# Nanobody variants against a Paraburkholderia PF12512 family protein

Target sequence: MNQQPVAVTIAQLECAINHWRDRRPAADEDKPVLCAEARVLADVYGLLIYSGAPSVEYSTLNAMQRDALAAVLR

Starting nanobody (VHH) sequence: QLQLQESGPGLVKPSETLSLTCTVSGGSISNSYYVWGWIRQPPGKGLEWIGHIYGDGSTLYEPSLENRVTISVDTSKNQFSLKLSSVTAADTAVYYCARGDLKTFSAHRGQGTLVTVSS

The predicted pose of the binder on its target:
């Protein structure tokens, strides 16, 4: 059974990024290091906000991006 | 207050390299909660994402431009830059630099600078 959405919205990306930031916060706010999950989602987020697109198709995401989104899809 | 200012030549000859710098004030470029972008708008067309860079120097580029684009950051000058090589008339556009904030999910865009590719 496919439980994944057809499209991933900016709101879902924001929620997922927040989840990983809360779970693995940066140790130093002046020089924060995003965890790997937040970084791969930030790549998608940046593309969407700068292109003006409201969403991206789930099928175009790579495996790391999909895994990082799994926390929000649950 | 955050300000983003694009600078660079407004006229570039075909086959040469377009070079722009974004000077950031009112915020630190090294903060990895920010994603720093370059966008362009060709005449009569929508916004096109060129690429983005993080404070640690990591980049992602639009695939169709990837072989011609370099985005870099200079944290000591609080600047990031765009170089686009081998330009043609198709690269004529208004170019914007921008900051995306991964904590507040806000975006700020500079005023833009027109770059014309012409003989």

The target was a PF12512 family protein from Paraburkholderia, and the site was mostly helical. Target I17, A42, Y45, G46, L47, I49 and Y50 formed a largely nonpolar surface, accompanied by the polar E14, N18, R21, R39 and D43. A target loop carrying A26, E29, P32, V33 and L34 completed the site.

Residues are numbered sequentially along each chain, not by an antibody scheme. All structures were computed, and whether binding rose or fell was a prediction that no measurement confirmed. Each step was compared with the working design, the best variant up to that point.

## CDR2 at target D43 and CDR1 at the target loop

Step 1, H52S, was predicted to impair binding. Binder H52 had hydrogen-bonded to target D43 and rested against D43 and G46. The variant could not be placed reliably on the target, but serine was probably too short to supply the same bond and packing. Histidine stayed.

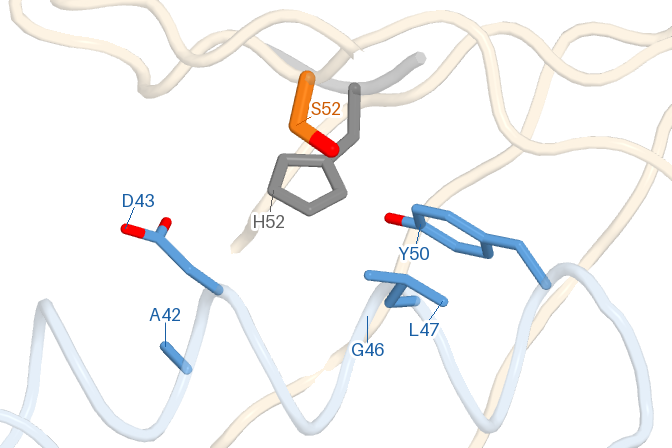
H52S near target A42, D43, G46, L47 and Y50, with the old side chain gray, the new one orange and target residues blue. Only one of the repeated predictions is pictured each time, with dashes for its possible hydrogen bonds; only those that persist from model to model count as bonds in the text.

Step 2 made two CDR1 replacements, S32F+Y33R, and was predicted to impair binding. Binder S32 had hydrogen-bonded to the backbone of target P32 and V33, while binder Y33 lay against target R21, P32 and L34. No dependable model emerged. Phenylalanine may have crowded the loop, or arginine may have been repelled by target R21. The pair was dropped.

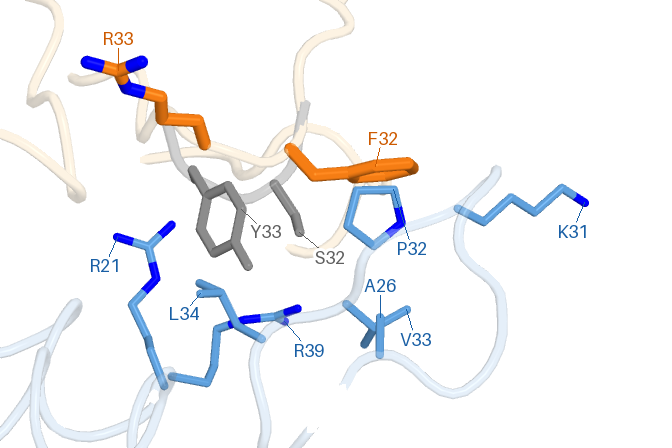
S32F+Y33R beside target R21, A26, P32, V33 and L34.

In step 3, Y33D alone was predicted to impair binding severely. It removed the ring that had covered target R21, P32 and L34, and the binding geometry became uncertain. Aspartate can pair with arginine, but it probably could not replace the broad packing surface of tyrosine. Binder Y33 was retained.

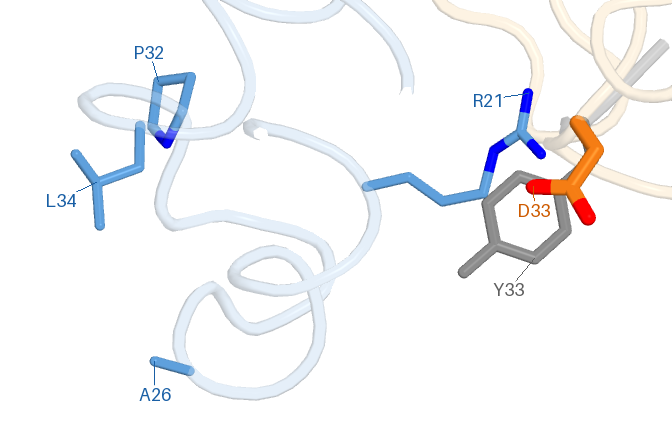
Y33D with target R21, A26, P32 and L34.

L60P, in step 4, was predicted to impair binding. Proline touched target D43 as leucine had, and binder Y54 gained a hydrogen bond to the backbone of target R39, but binder H52 lost its bond to target D43. Proline restricts the backbone and lacks an amide hydrogen, so it may have shifted the neighbouring CDR2 residues. The starting sequence remained the working design.

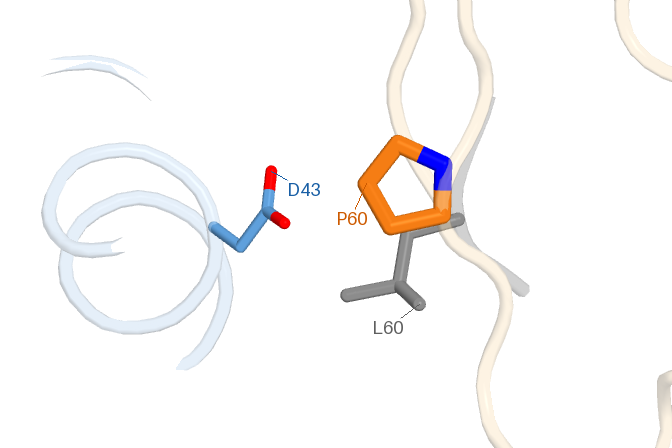
L60P next to target D43.

Step 5, S32A, was predicted to improve binding. Serine's hydrogen bonding to the backbone of target P32 and V33 gave way to a bond between the main chains of binder A32 and target E29. Alanine still touched target P32 and also met E29. A small nonpolar side chain may have let the loops settle together without the cost of stripping water from a hydroxyl. S32A entered the working design.

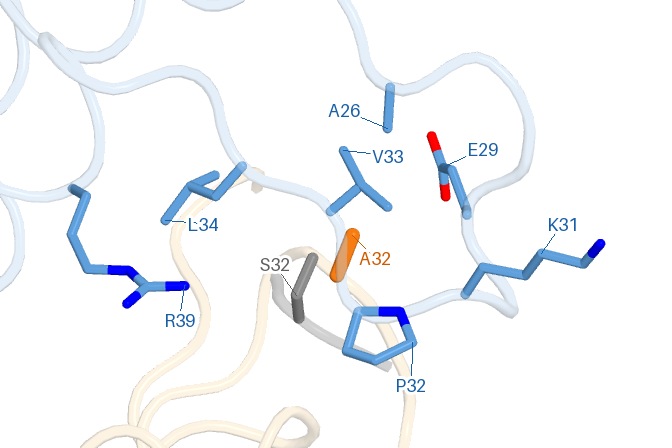
S32A among target A26, E29, K31, P32, V33 and L34.

## CDR3 on the helices, with the neighbouring loops

Step 6, L102Y, was predicted to impair binding greatly. Binder L102 had sat among target I17, L34, A42 and Y45, a hydrophobic pocket well matched to a branched aliphatic chain. The variant yielded no trustworthy complex, plausibly because the longer, rigid tyrosine and its hydroxyl did not fit. Leucine was kept.

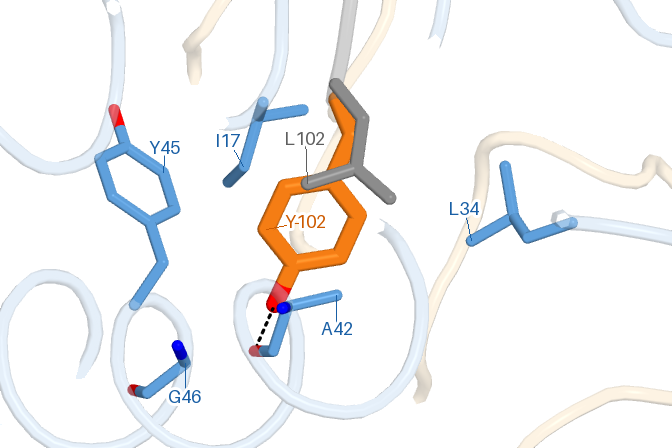
L102Y with target I17, L34, A42, Y45 and G46.

For step 7, N31H+Y33W+F105V, the prediction was sharply impaired binding. Binder N31 had bonded to the backbone of target E29. Binder Y33 had contacted target R21, A26, E29 and L34, with a hydrogen bond to the A26 backbone, and binder F105 had spread over target E14, I17, N18 and Y45. The new contacts could not be established. Tryptophan may have been too large or valine too small, but their effects were not separable, and the set was discarded.

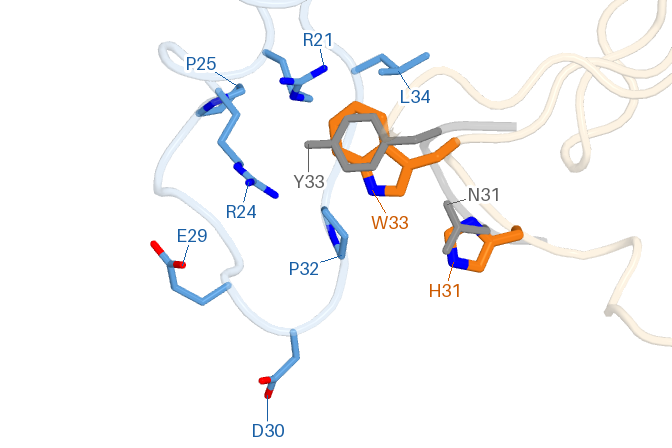
N31H+Y33W near target R21, P25, E29, P32 and L34.

Step 8 combined G55A+A107P and was predicted to improve binding. In CDR2, the methyl of binder A55 made firm contact with target P32, which glycine had only grazed. In CDR3, binder P107 brushed target I49 as lightly as alanine had, and the backbone hydrogen bond from binder F105 to target Y45 disappeared. Added packing or stiffer loops could have accounted for the gain, though neither replacement was tested alone. Both were carried forward.

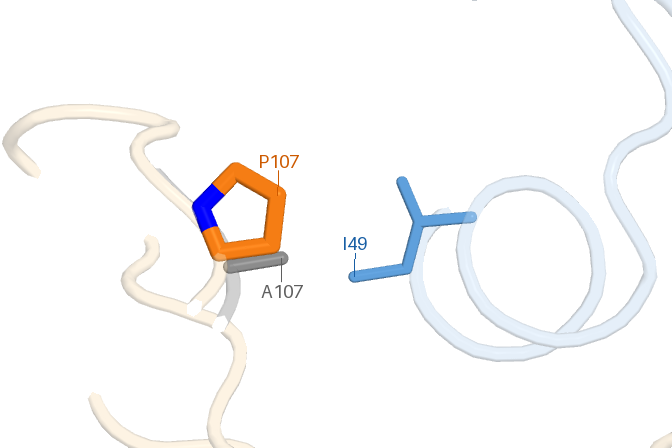
A107P beside target I49.

A32Y+R99S+F105Y, in step 9, was predicted to impair binding by a wide margin. Binder Y105 kept the packing of phenylalanine and added hydrogen bonds to target N18 and the E14 backbone, while binder position 99 stayed peripheral. Binder Y32 still touched target P32 but lacked the main-chain bond to target E29, and binder Y33 lost its hold on target A26 and E29. Bulk at position 32 may have displaced CDR1, although the other replacements could also have contributed. Despite its new hydrogen bonds, the variant was set aside.

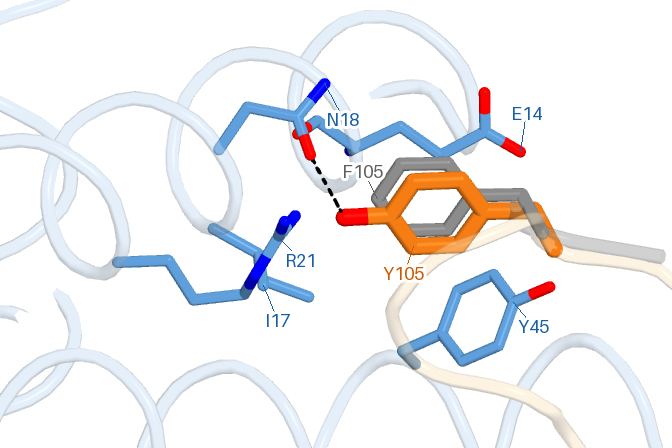
F105Y against target E14, I17, N18, R21 and Y45.

Step 10, Y33D+V35I+L60P, was predicted to impair binding. Binder D33 formed a salt bridge with target R21 in place of tyrosine's wider contacts, and binder A32 and K103 lost their hydrogen bond and salt bridge, respectively, to target E29. Binder I35 kept the backbone bond to target Y50 and added packing there, while binder P60 still met target D43. The gains apparently did not repay the losses along the loop, consistent with the separate tests of Y33D and L60P. None was kept, and the effect of V35I itself remained unknown.

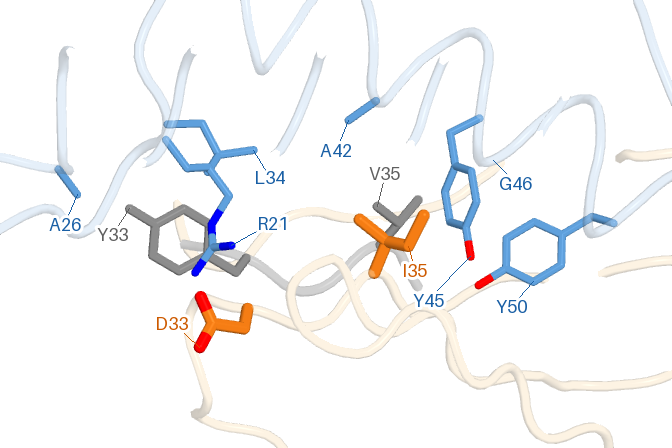
Y33D+V35I with target R21, A26, L34, Y45 and Y50.

In step 11, A32M+R99K+L102W was predicted to impair binding heavily. Binder A32 had lain against the target loop, binder R99 had scarcely reached target Y50, and binder L102 had nestled against target I17, A42 and Y45. The variant had no reliable placement. Overfilling by tryptophan would agree with the L102Y result, but methionine or lysine could have shared the blame. The working design was unchanged.

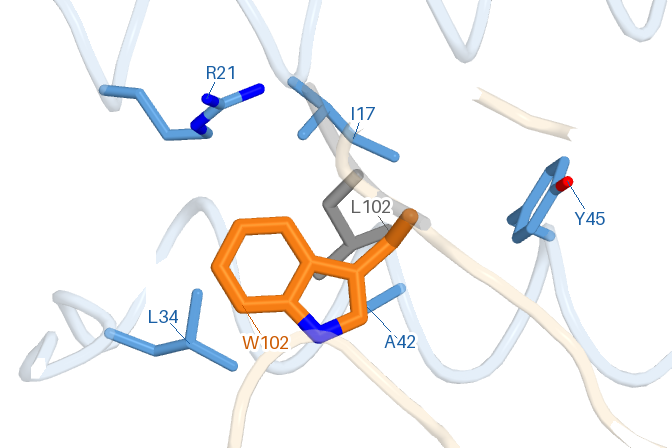
L102W among target I17, R21, L34, A42 and Y45.

## The target helix from R39 to Y50

Step 12, S58D, left predicted binding about the same. Serine's hydrogen bond to target R39 became a salt bridge, and binder D56 lost contact with target P32. The added attraction may have been offset by the cost of desolvating a charge or placing it near binder D56. The replacement was not adopted.

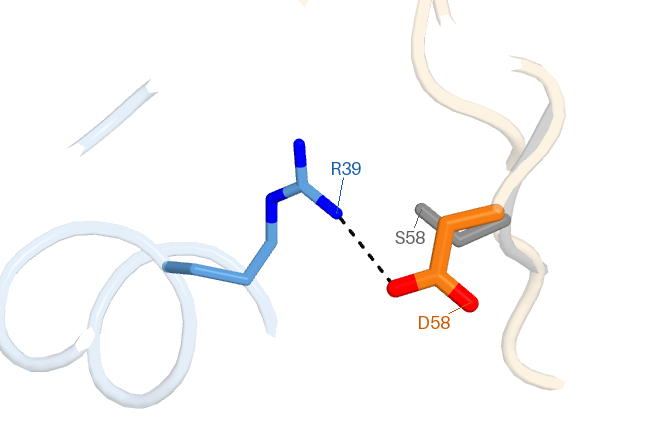
S58D facing target R39.

Step 13, H52Y+L60R+F105H, was predicted to impair binding strongly. Binder H52 had fitted against target D43, G46 and Y50, binder L60 against target D43, and binder F105 against the patch around target I17 and Y45. Without a credible model, the causes were conjectural: tyrosine may have crowded the helix, and histidine offered a smaller, more polar ring than phenylalanine. Any attraction between the new arginine and target D43 was apparently insufficient. All three were dropped.

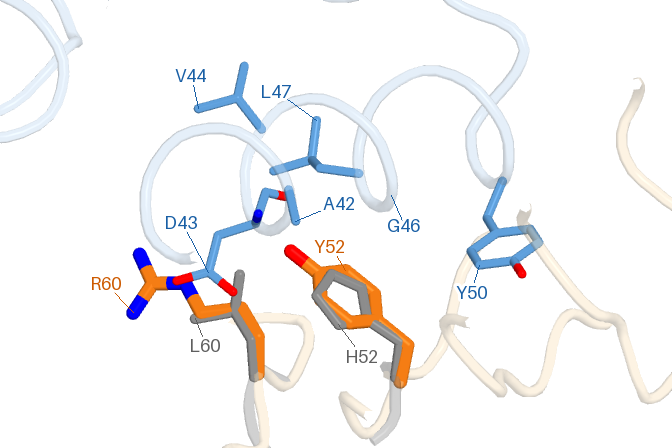
H52Y+L60R, with the variant laid onto the earlier design's pose, near target A42, D43, G46, L47 and Y50.

With N31D+S58G+G100A, step 14 was predicted to improve binding. Binder A100 preserved glycine's backbone bond to target Y50 and added packing against target Y45 and Y50. Binder D31 had no lasting contact where asparagine had skimmed target E29, and binder G58 gave up the hydrogen bond to target R39. Elsewhere, binder A32, Y54 and P107 gained packing on target V33, L34 and I49, respectively. Binder A32 and Y33 lost contacts with target E29, as did binder H52 with target Y50. A methyl filling space beside the aromatic rings was a plausible source of the gain, though G100A was not tested alone. All three joined the working design.

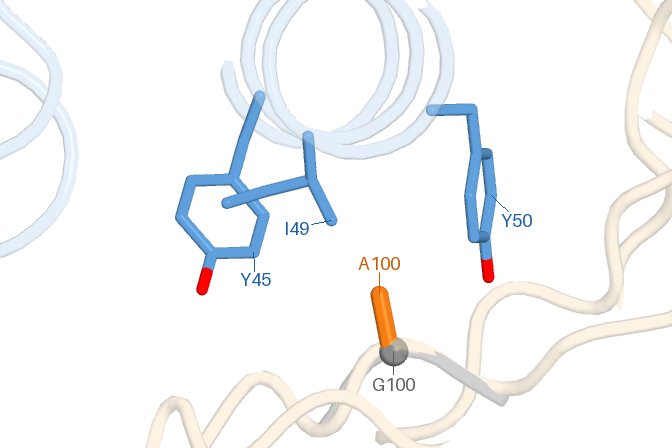
G100A with target Y45, I49 and Y50.

Step 15, D31N+P107A, made no appreciable difference to predicted binding. Binder N31 again lightly touched target E29, and binder A32, Y33 and K103 gained contacts with that residue. In exchange, binder A32 left target V33, and binder A107 only grazed target I49. The trade appeared roughly even, so the working design kept D31 and P107.

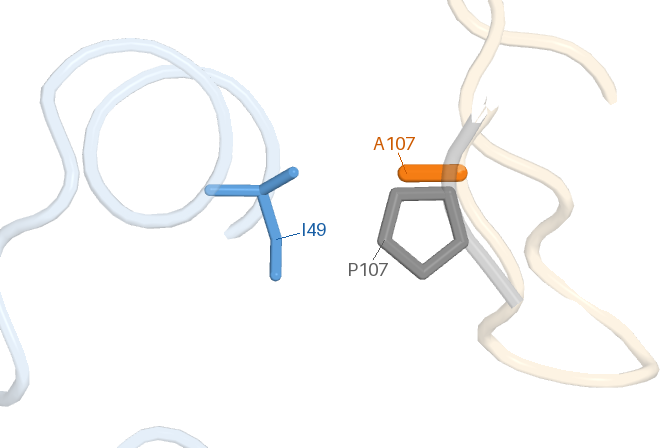
P107A beside target I49.

After step 16, G58S, predicted binding was essentially unchanged. Serine restored the hydrogen bond to target R39, while binder D56 lost its salt bridge to the same arginine. One polar contact seemed to substitute for the other, and glycine stayed.

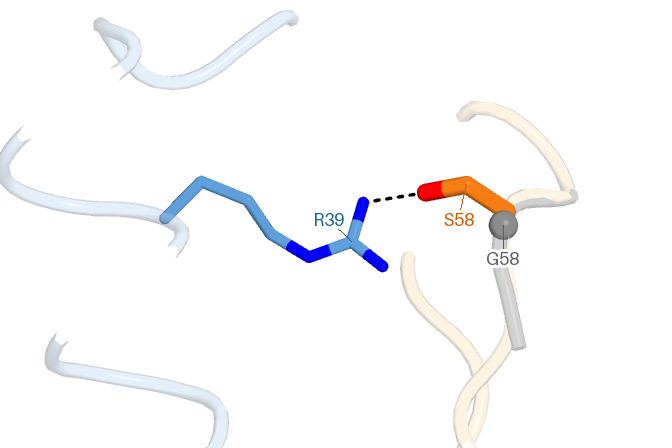
G58S facing target R39.

## The whole interface

The best design was that of step 14, carrying N31D+S32A+G55A+S58G+G100A+A107P. It was predicted to bind far better than the start, and its interface was modelled with confidence.

Final nanobody sequence: QLQLQESGPGLVKPSETLSLTCTVSGGSISDAYYVWGWIRQPPGKGLEWIGHIYADGGTLYEPSLENRVTISVDTSKNQFSLKLSSVTAADTAVYYCARADLKTFSPHRGQGTLVTVSS

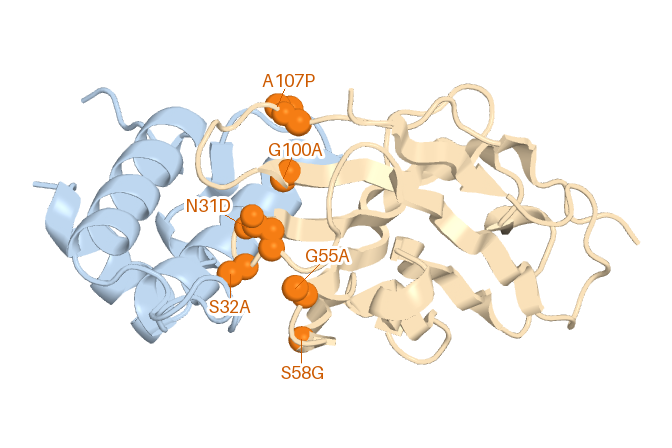
The final complex, with the target pale blue, the binder pale orange and side chains that differ from the start shown as orange spheres.

The predictions favored close nonpolar packing by side chains of the right size. At the target loop, they preferred alanine at binder position 32 and tyrosine at 33, whose ring covered target R21, A26 and L34. In CDR3, they favored leucine at 102 for the pocket of target I17, L34, A42 and Y45. Phenylalanine at binder 105 and alanine at 55 and 100 were also favored, though only on evidence from combined replacements.

In the final model, target Y50 was surrounded by binder I39, W49, A98 and A100 and hydrogen-bonded to the binder backbone. The main polar cluster paired binder H52 and Y54 with target D43, and binder D56 with target R39. Single replacements supported histidine over serine at binder 52 and leucine over proline at 60, whereas binder I39, W49, Y54, D56 and A98 were never varied. Binder 58 tolerated serine, glycine or aspartate, and 31 and 107 could be reverted together with little predicted effect.

On the binder, the predictions argued against large aromatics at 102, charge at 33, proline at 60 and, less directly, bulk at 32. They also gave no support to trading well-fitted packing for an extra hydrogen bond or salt bridge.